# Mutating an antibody Fv against UniProt O58714

The target is the protein with UniProt accession O58714: MRVDLNSDLGESFGRYKLGLDEEVMKYITSANVACGWHAGDPLVMRKTVRLAKENDVQVGAHPGYPDLMGFGRRYMKLTPEEARNYILYQVGALYAFAKAEGLELQHVKPHGALYNAMVKEEDLARAVIEGILDFDKDLILVTLSNSRVADIAEEMGLKVAHEVFADRAYNPDGTLVPRGRPGAVIEDKEEIAERVISMVKDGGIRAINGEWVDLKVDTICVHGDNPKAVEITSYIRKVLEEEGVKIVPMKEFI

The starting Fv, numbered sequentially along each chain, is: VH: EVQLLESGGGLVQPGGSLRLSCAASGFTFSDYAMSWVRQAPGKGLEWVSSISGRGGKTYYADSVKGRFTISRDNSKNTLYLQMNSLRAEDTAVYYCAKDLRYYPSGDFDYWGQGTTVTVSS VL: QAVLTQPASLSASPGASASLTCTLRSGINVGSYEIYWYQQKPGSPPQYLLRYKSDSDKQQGSGVPSRFSGSKDASANAGILLISGLQSEDEADYYCMIWHSYAWVFGGGTKLTVL

Co-folded model of the target and the binder:
């Protein structure tokens, strides 16, 4: 069994620092680097790509809505043409820094409200996928496991990594329970570990109402926001390795 | 070949304690949830408790909460049930059951032969 | 009111089919539940047969013949175990089980006699 570990990084901006990128980089295989629209700036982007190179971590673009004030977590209505070109622009911007460090991009993981909106809106999902294909058809899209987005990407000839979240409650239909609701976020590291092992070994998890949800597991989202999040990330990696799961970049098996 | 062998049953007075063991072989023990299910003489099946493969998640029937503790030692391939404050209604054959999944899921694909607990004064 | 109700007994002839019901109490809906089925022969531990939620979400136990199948009757609020082509060795007690209120709950069992 094999799995990728991904984390959102490069989310600092100007003089503001967000996250413990140097610490979390030690435990992941794929970095989702902010592209300067929801977070990050050119200096942060270059530094984060270099940090990933130094730690032998694969680099992907983390494009979002143009919403720095809301960290890309507020829904924005986009035309298909806007969505397509916003993705192309952001992926291309990050690629410039990757190329400057002698790296290729592995993947694209949409950020925040855009990620969630694609699950519900097929024309948005198609437009985002078109923007990725315009740039490089060999990139991997990271999206919610067993989602319609994953099906659409496969139909359009784009590689897909199915992503799961050990720290988030699921609805019976395989969507995530919204963060603001009771029980939506799991914070106990032992419970998170039990969940991630079930996802990998059982191919699923119990939803918030107790029903079983089948999940395909290519990559697990992990966090580096603060010391507790880094501790949980380290623990997830340790537990998966103890259970015989190989932790390798998604490009090695997608 | 999967094998489950229960032990530790016997006669005990009300209020007493017993510890049941289930020795497992023929599969990677830590990959699967385990359960205890009991059957009183002439009665149906009653689920007692379940535990995940690493032991990090446990569930108990209301009838045994606070009195029984499920645990496992994966280095010894052994499941345990510590039974305290025993009552006459706990009299049953206790079966050890293997789950198909790491997390308790109710797909009890293999069962032991059972061990008998009798609570009587 | 019991969470699951099964008939105490059922008789059927060799080669016929038997339809064993597992009725959920009012207030809970069979459509939302995975229904687990177990067989127990006299003097032996139970054996897992299958689980059924829908035609696209079901599991046959290892080595369980395809003549054992699960279904649901929504109008009766019941899970169904169908045994076709009955054989004498199918004579046993049959239990259904669901996850309800943070507990595995068994039905009372049905004794199937093959005459």
């Amino acid at each position: 069994m094999r799995v990728d570990l991904n984390s959102d990084l490069g989310e600092s901006f100007g003089r503001y620092k967000l996250g413990l990128d140097e610490e979390v980089m030690k435990y992941i295989t794929s970095a989702n680097v902010a592209c300067g629209w929801h977070a990050g700036d050119p200096l942060v982007m270059r530094k984060t790509v270099r940090l990933a190179k130094e730690n032998d971590v694969q680099v992907g673009a983390h494009p979002g809505y143009p919403d720095l004030m809301g960290f890309g977590r507020r829904y924005m209505k986009l035309t298909p043409e806007e969505a397509r070109n916003y993705i192309l622009y952001q992926v291309g911007a990050l690629y410039a820094f990757a190329k400057a460090e002698g790296l290729e991009l592995q993947h694209v993981k949409p950020h925040g409200a855009l990620y969630n909106a694609m699950v519900k809106e097929e024309d948005l999902a198609r437009a985002v996928i078109e923007g990725i294909l315009d740039f490089d058809k060999d990139l991997i899209l990271v999206t919610l496991s067993n989602s319609r987005v994953a099906d659409i990407a496969e139909e359009m000839g784009l590689k897909v990594a199915h992503e799961v979240f050990a720290d988030r409650a699921y609805n019976p239909d395989g969507t995530l329970v919204p963060r603001g609701r009771p029980g939506a976020v799991i914070e106990d590291k032992e419970e998170i570990a039990e969940r991630v092992i079930s996802m990998v070994k059982d191919g699923g998890i119990r939803a918030i109402n107790g029903e079983w949800v089948d999940l395909k597991v290519d990559t697990i989202c992990v966090h580096g926001d603060n010391p507790k999040a880094v501790e949980i990330t380290s623990y997830i990696r340790k537990v998966l390795e103890e259970e015989g799961v190989k932790i390798v970049p998604m490009k090695e098996f997608i | 070949e999967v094998q489950l062998l229960e032990s530790g049953g016997g006669l005990v007075q009300p209020g007493g304690s017993l510890r049941l063991s289930c020795a497992a072989s023929g599969f990677t023990f830590s990959d699967y949830a385990m359960s205890w299910v009991r059957q009183a003489p002439g009665k149906g099946l009653e689920w007692v408790s379940s535990i995940s493969g690493r032991g990090g998640k446990t569930y108990y029937a209301d009838s045994v909460k606070g009195r029984f503790t499920i645990s496992r030692d994966n280095s010894k391939n052994t499941l345990y049930l510590q039974m305290n404050s025993l009552r006459a209604e706990d009299t049953a054959v206790y079966y050890c059951a293997k789950d198909l999944r790491y997390y308790p899921s109710g797909d009890f694909d293999y069962w032991g032969q059972g061990t008998t607990v009798t609570v009587s004064s | 009111q019991a969470v699951l109700t099964q008939p105490a007994s059922l008789s059927a002839s060799p080669g016929a089919s038997a339809s064993l019901t597992c009725t959920l109490r009012s207030g809970i809906n069979v459509g939302s539940y995975e229904i687990y089925w177990y067989q127990q022969k006299p003097g032996s531990p139970p054996q897992y047969l299958l689980r059924y939620k829908s035609d696209s979400d079901k599991q046959q136990g290892s080595g369980v013949p395809s003549r054992f199948s699960g279904s649901k009757d929504a109008s009766a609020n019941a899970g169904i175990l169908l045994i076709s082509g009955l054989q004498s060795e199918d004579e046993a007690d049959y239990y259904c089980m669901i996850w309800h209120s943070y507990a595995w709950v068994f039905g009372g069992g049905t004794k199937l006699t093959v005459l």

All structures and binding outcomes here are computed predictions, not measurements.

## Design 1: VH G55S, VH D107Y, VL S32T

Before mutation, VH G55 grazes target E194, VL S32 grazes target E211, and VH D107 has no stable contact. Together, G55S, D107Y and S32T are predicted to make the Fv a much looser binder than the starting design.

The mutant cannot be placed on the target reliably. CDR-H2 may need glycine's backbone freedom at position 55, but this design does not separate the three mutations. The starting design stays.

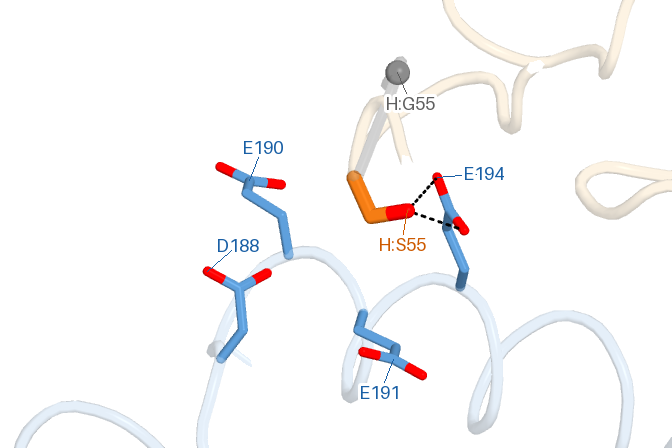
VH G55S near target D188, E190, E191 and E194, with the old binder overlaid on the new pose (old residue gray, new orange, target blue). The close-ups each come from a single predicted structure, whose polar contacts are dashed; a bond that most other predictions lack is treated as absent in the text.

## Design 2: VL S32T

VL S32, in CDR-L1, only brushes target E211. My prediction is that S32T alone leaves binding essentially unchanged.

Threonine brushes E211 too, so its extra methyl group seems to find little to do. The mutation is not kept.

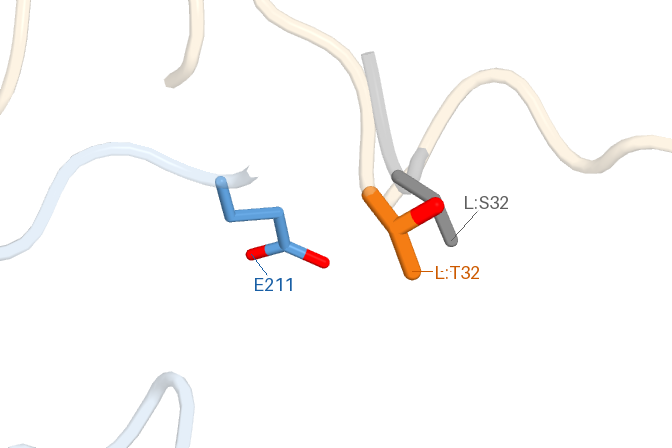
VL S32T beside target E211.

## Design 3: VL S32T, VL H100Y

Two changes are made: VL S32T, beside target E211, and VL H100Y, at a CDR-L3 position with no stable contact. The predicted outcome for binding is no real change.

Neither residue gains a contact. Elsewhere, VH R54 loses its salt bridge to target E242, VH G56 its backbone hydrogen bond to target E194, and VH Y102 its packing against target S198. These losses do not explain the level outcome. The starting design stays.

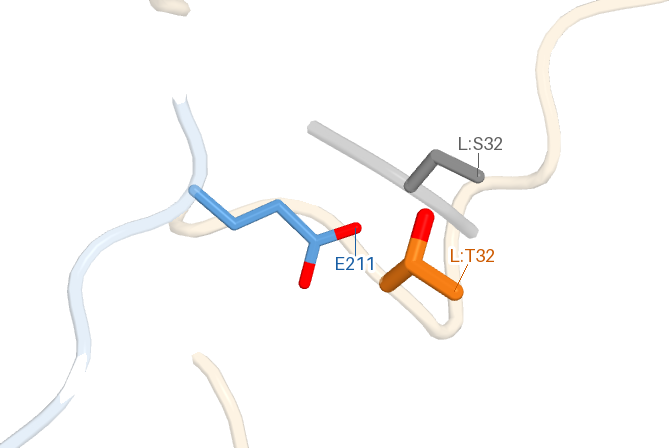
VL S32T and target E211 in the double mutant.

## Design 4: VH G56T, VH Y103K, VL K53R

VH G56 makes a backbone hydrogen bond to target E194. VH Y103 makes one to target D202 and rests against S198 and R206, while VL K53 forms a salt bridge with target E211. The G56T, Y103K and K53R variant is expected to bind far less tightly than the starting design.

No reliable pose emerges. Lysine removes an aromatic surface and may be repelled by target R206, and threonine may strain the CDR-H2 turn. No single mutation can be blamed, and all are dropped.

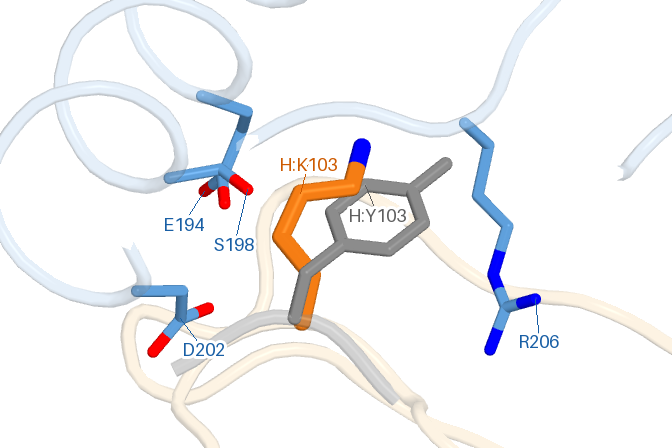
VH Y103K with target E194, S198, D202 and R206.

## Design 5: VH S105T, VH D107Y, VL S32T

In CDR-H3, VH S105 grazes target R206 and VH D107 has no lasting contact; VL S32 brushes target E211. S105T, D107Y and S32T are predicted to make the Fv a tighter binder than the starting design.

VH T105 now lies against target W212, while the other two gain no contacts. That packing may help, as may an indirect effect of VH Y107 on the loop. Design 1 shares D107Y and S32T, which casts suspicion on its G55S. All three mutations carry forward.

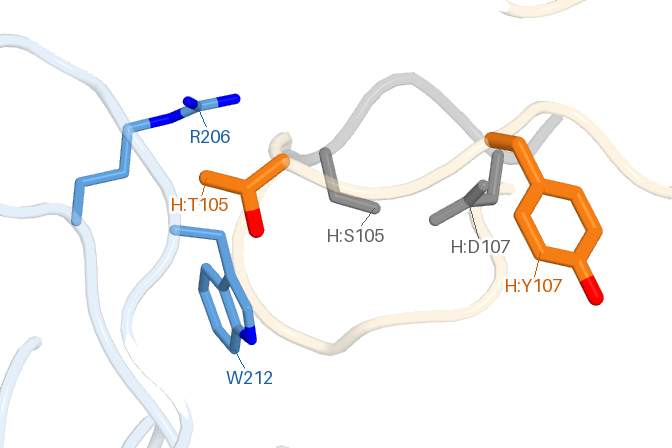
VH S105T and D107Y with target R206 and W212.

## Design 6: VH T105S, VL S101R

VH T105 rests on target W212, and VL S101, in CDR-L3, has no stable contact. I expect T105S with S101R to weaken binding greatly compared with the best design so far.

VH S105 trades the W212 packing for a glancing contact with target R206, and VL R101 finds no partner. Either the lost packing or arginine's bulk and charge could be responsible. Design 5 stays.

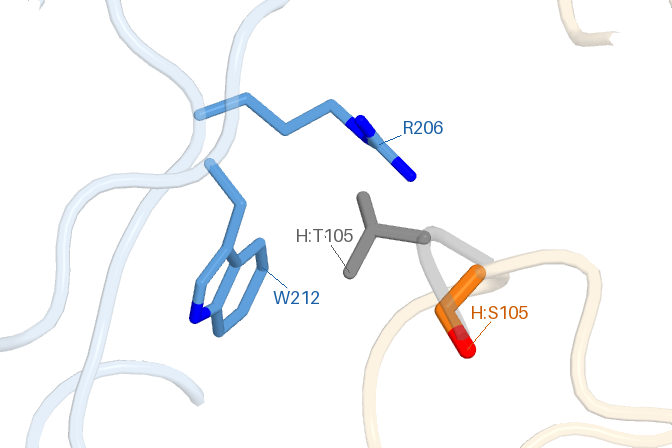
VH T105S with target R206 and W212.

## Design 7: VH S35H, VH T105S, VH Y107W

Three changes are made to VH: S35H in CDR-H1, and T105S and Y107W in CDR-H3. Of the old residues, only T105 holds a target contact, with W212. The predicted outcome for binding is about level with design 5.

VH S105 again grazes target R206, and neither new ring engages the target. The W212 packing thus seems dispensable or compensated here, making VL S101R the likelier problem in design 6. Nothing is kept.

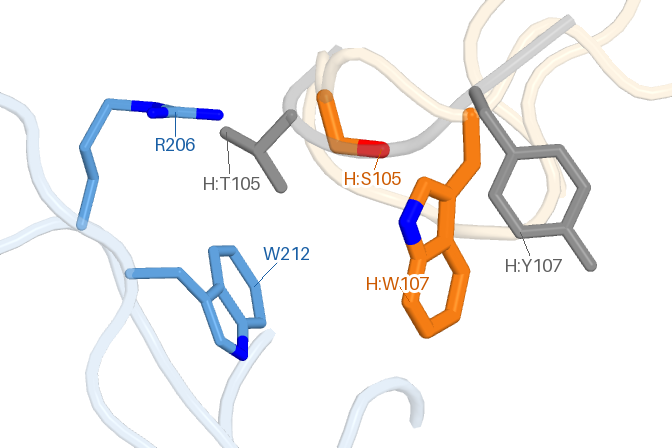
VH T105S and Y107W with target R206 and W212.

## Design 8: VH T105S, VH Y107A

VH T105 lies against target W212, while VH Y107 has no persistent contact. The T105S and Y107A variant is expected to bind less tightly than the best design so far.

VH S105 gains a backbone hydrogen bond to target R206, and VH A107 makes no stable contact. Comparison with design 7 suggests that an aromatic ring at 107 supports CDR-H3, although that design also carries S35H. Design 5 stays.

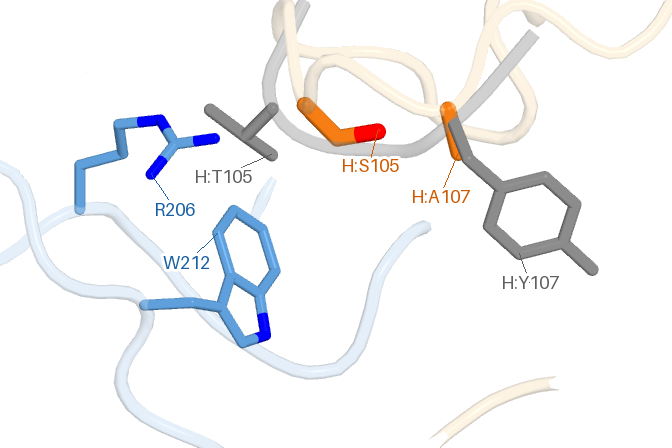
VH T105S and Y107A with target R206 and W212.

## Design 9: VH S35H, VH S50A, VH T105S, VL S101D, VL Y102S

VH T105 rests on target W212 and VL Y102 grazes target I208; VH S35, VH S50 and VL S101 have no stable contacts. The five mutations are predicted to make the Fv a tighter binder than design 5.

VH S105 only brushes target R206 and the others hold no contact, so direct interactions do not explain the gain. Aspartate at VL 101 may suit this largely acidic site's nearby basic residues better than arginine, or the loops may settle differently. All five carry forward, with none singled out.

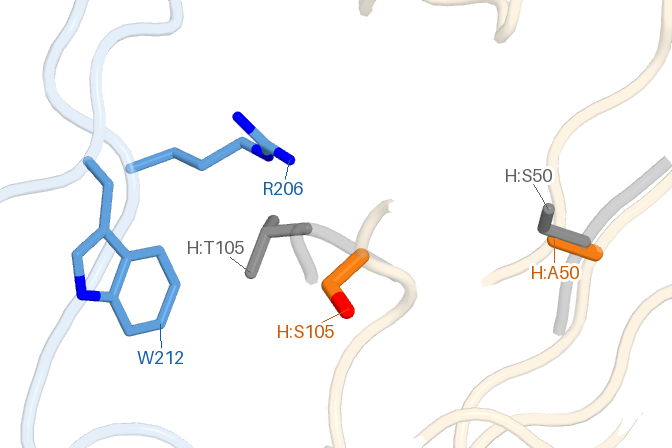
VH T105S and S50A with target R206 and W212.

## Design 10: VH A33G

VH A33, in CDR-H1, has no lasting target contact. My prediction is that A33G leaves binding about where design 9 has it.

Glycine makes no contact either, and the methyl group appears dispensable. The mutation is not kept.

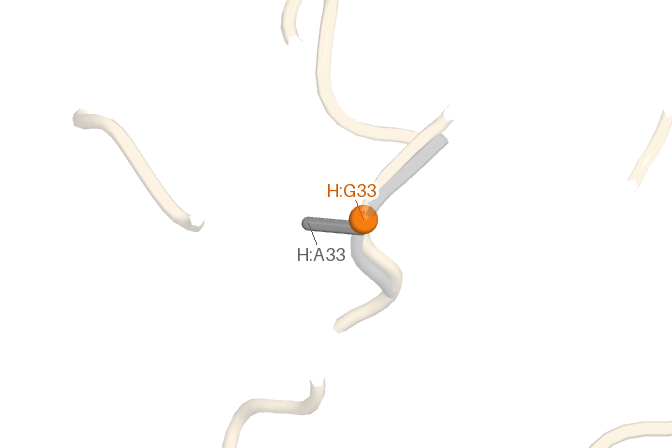
VH A33G, with no target residue close enough to draw.

## Design 11: VH S52T

One change is made in CDR-H2: VH S52T, at a serine that hydrogen-bonds to target E194. The predicted outcome for binding is no appreciable change.

Threonine keeps that bond, probably because it also offers a hydroxyl. VH Y103 gains packing against target E194 while VL W99 loses its packing against target R206, possibly an even trade. Design 9 stays.

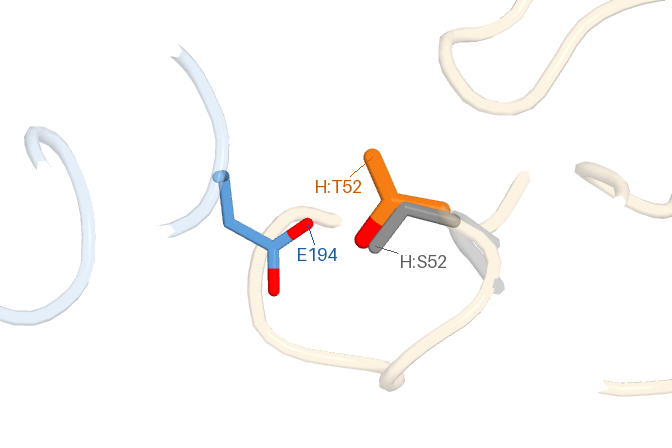
VH S52T beside target E194.

## Design 12: VH A50S, VH Y59W

Neither VH A50 nor VH Y59, both in CDR-H2, holds a target contact. The A50S and Y59W variant is expected to bind about as well as the best design so far.

The replacements also stay unengaged, which may be why they are tolerated. VH R54 loses packing against target E243 at no evident cost. Neither mutation is kept.

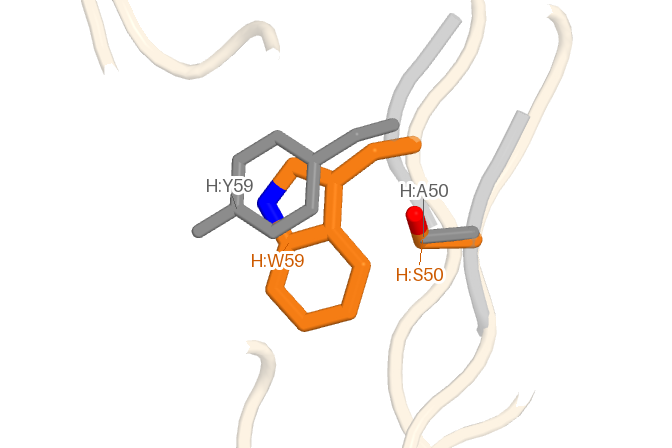
VH A50S and Y59W, with no target residue in drawing range.

## Design 13: VH A50S, VH F108M, VH Y110V

VH A50 and the CDR-H3 residues F108 and Y110 all lack stable target contacts. A50S, F108M and Y110V are predicted to make the Fv neither tighter nor looser than design 9.

None of the new residues engages the target, though VL D57 now sits near the like-charged target D214. The end of CDR-H3 seems to accept these nonaromatic, hydrophobic replacements. Design 9 stays.

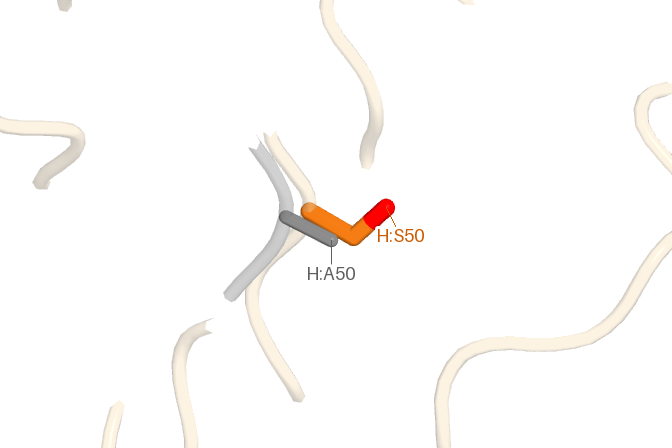
VH A50S, with no target residue near enough to show.

## Design 14: VH S30N, VH A50S, VL S102N

VH S30, in CDR-H1, grazes target E243; VH A50 and VL S102 have no stable contacts. I expect S30N, A50S and S102N together to strengthen binding slightly over design 9.

VH N30 hydrogen-bonds to E243, while the other two remain unengaged. Asparagine's longer reach to the carboxylate is a plausible reason, though S30N is not tested alone. All three are kept.

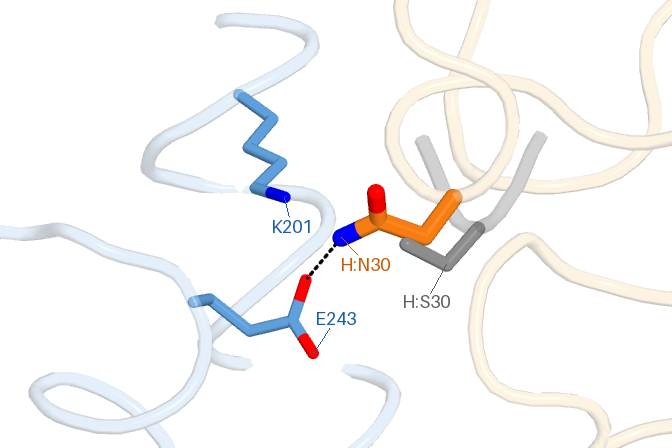
VH S30N with target K201 and E243.

## The final design

Design 14 is the best overall, with a confidently modelled interface and far better predicted binding than the start. Its net mutations are VH S30N, S35H and D107Y, and VL S32T, S101D and Y102N.

Its sequence is: VH: EVQLLESGGGLVQPGGSLRLSCAASGFTFNDYAMHWVRQAPGKGLEWVSSISGRGGKTYYADSVKGRFTISRDNSKNTLYLQMNSLRAEDTAVYYCAKDLRYYPSGYFDYWGQGTTVTVSS VL: QAVLTQPASLSASPGASASLTCTLRSGINVGTYEIYWYQQKPGSPPQYLLRYKSDSDKQQGSGVPSRFSGSKDASANAGILLISGLQSEDEADYYCMIWHDNAWVFGGGTKLTVL

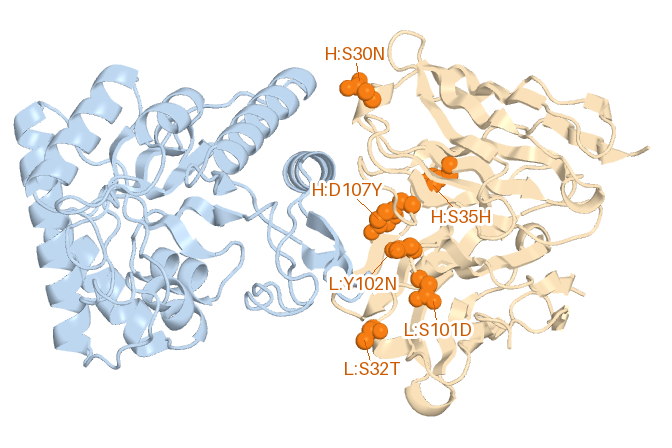
The final complex, with the target pale blue, the binder pale orange and side chains that differ from the start as orange spheres.

## What this target wants from a binder

Against the target's helices, the predictions favor hydrogen-bond donors and complementary charges. VH S52, where threonine also serves, and the VH G56 backbone bond to target E194, with VH K57 packed alongside. VH R54 pairs with target E242 and E243 while lying across I197 and V239. VH N30 bonds to target E243, and VH D31 pairs with target K201.

In CDR-H3, they favor tyrosines at VH 102 and 103, which both pack against target S198 and make backbone hydrogen bonds to D202. VH Y102 also covers target E194, I197 and K201. On the target's strands, W212 meets the long side chain of VH R101, R206 the ring of VL W99, and E211 the positive charge of VL K53.

Away from direct contact, the predictions lean toward an aromatic residue at VH 107 and aspartate at VL 101. They disfavor designs carrying VH G55S, G56T, Y103K or Y107A, or VL S101R, although each of these preferences is inferred from mutations made in combination.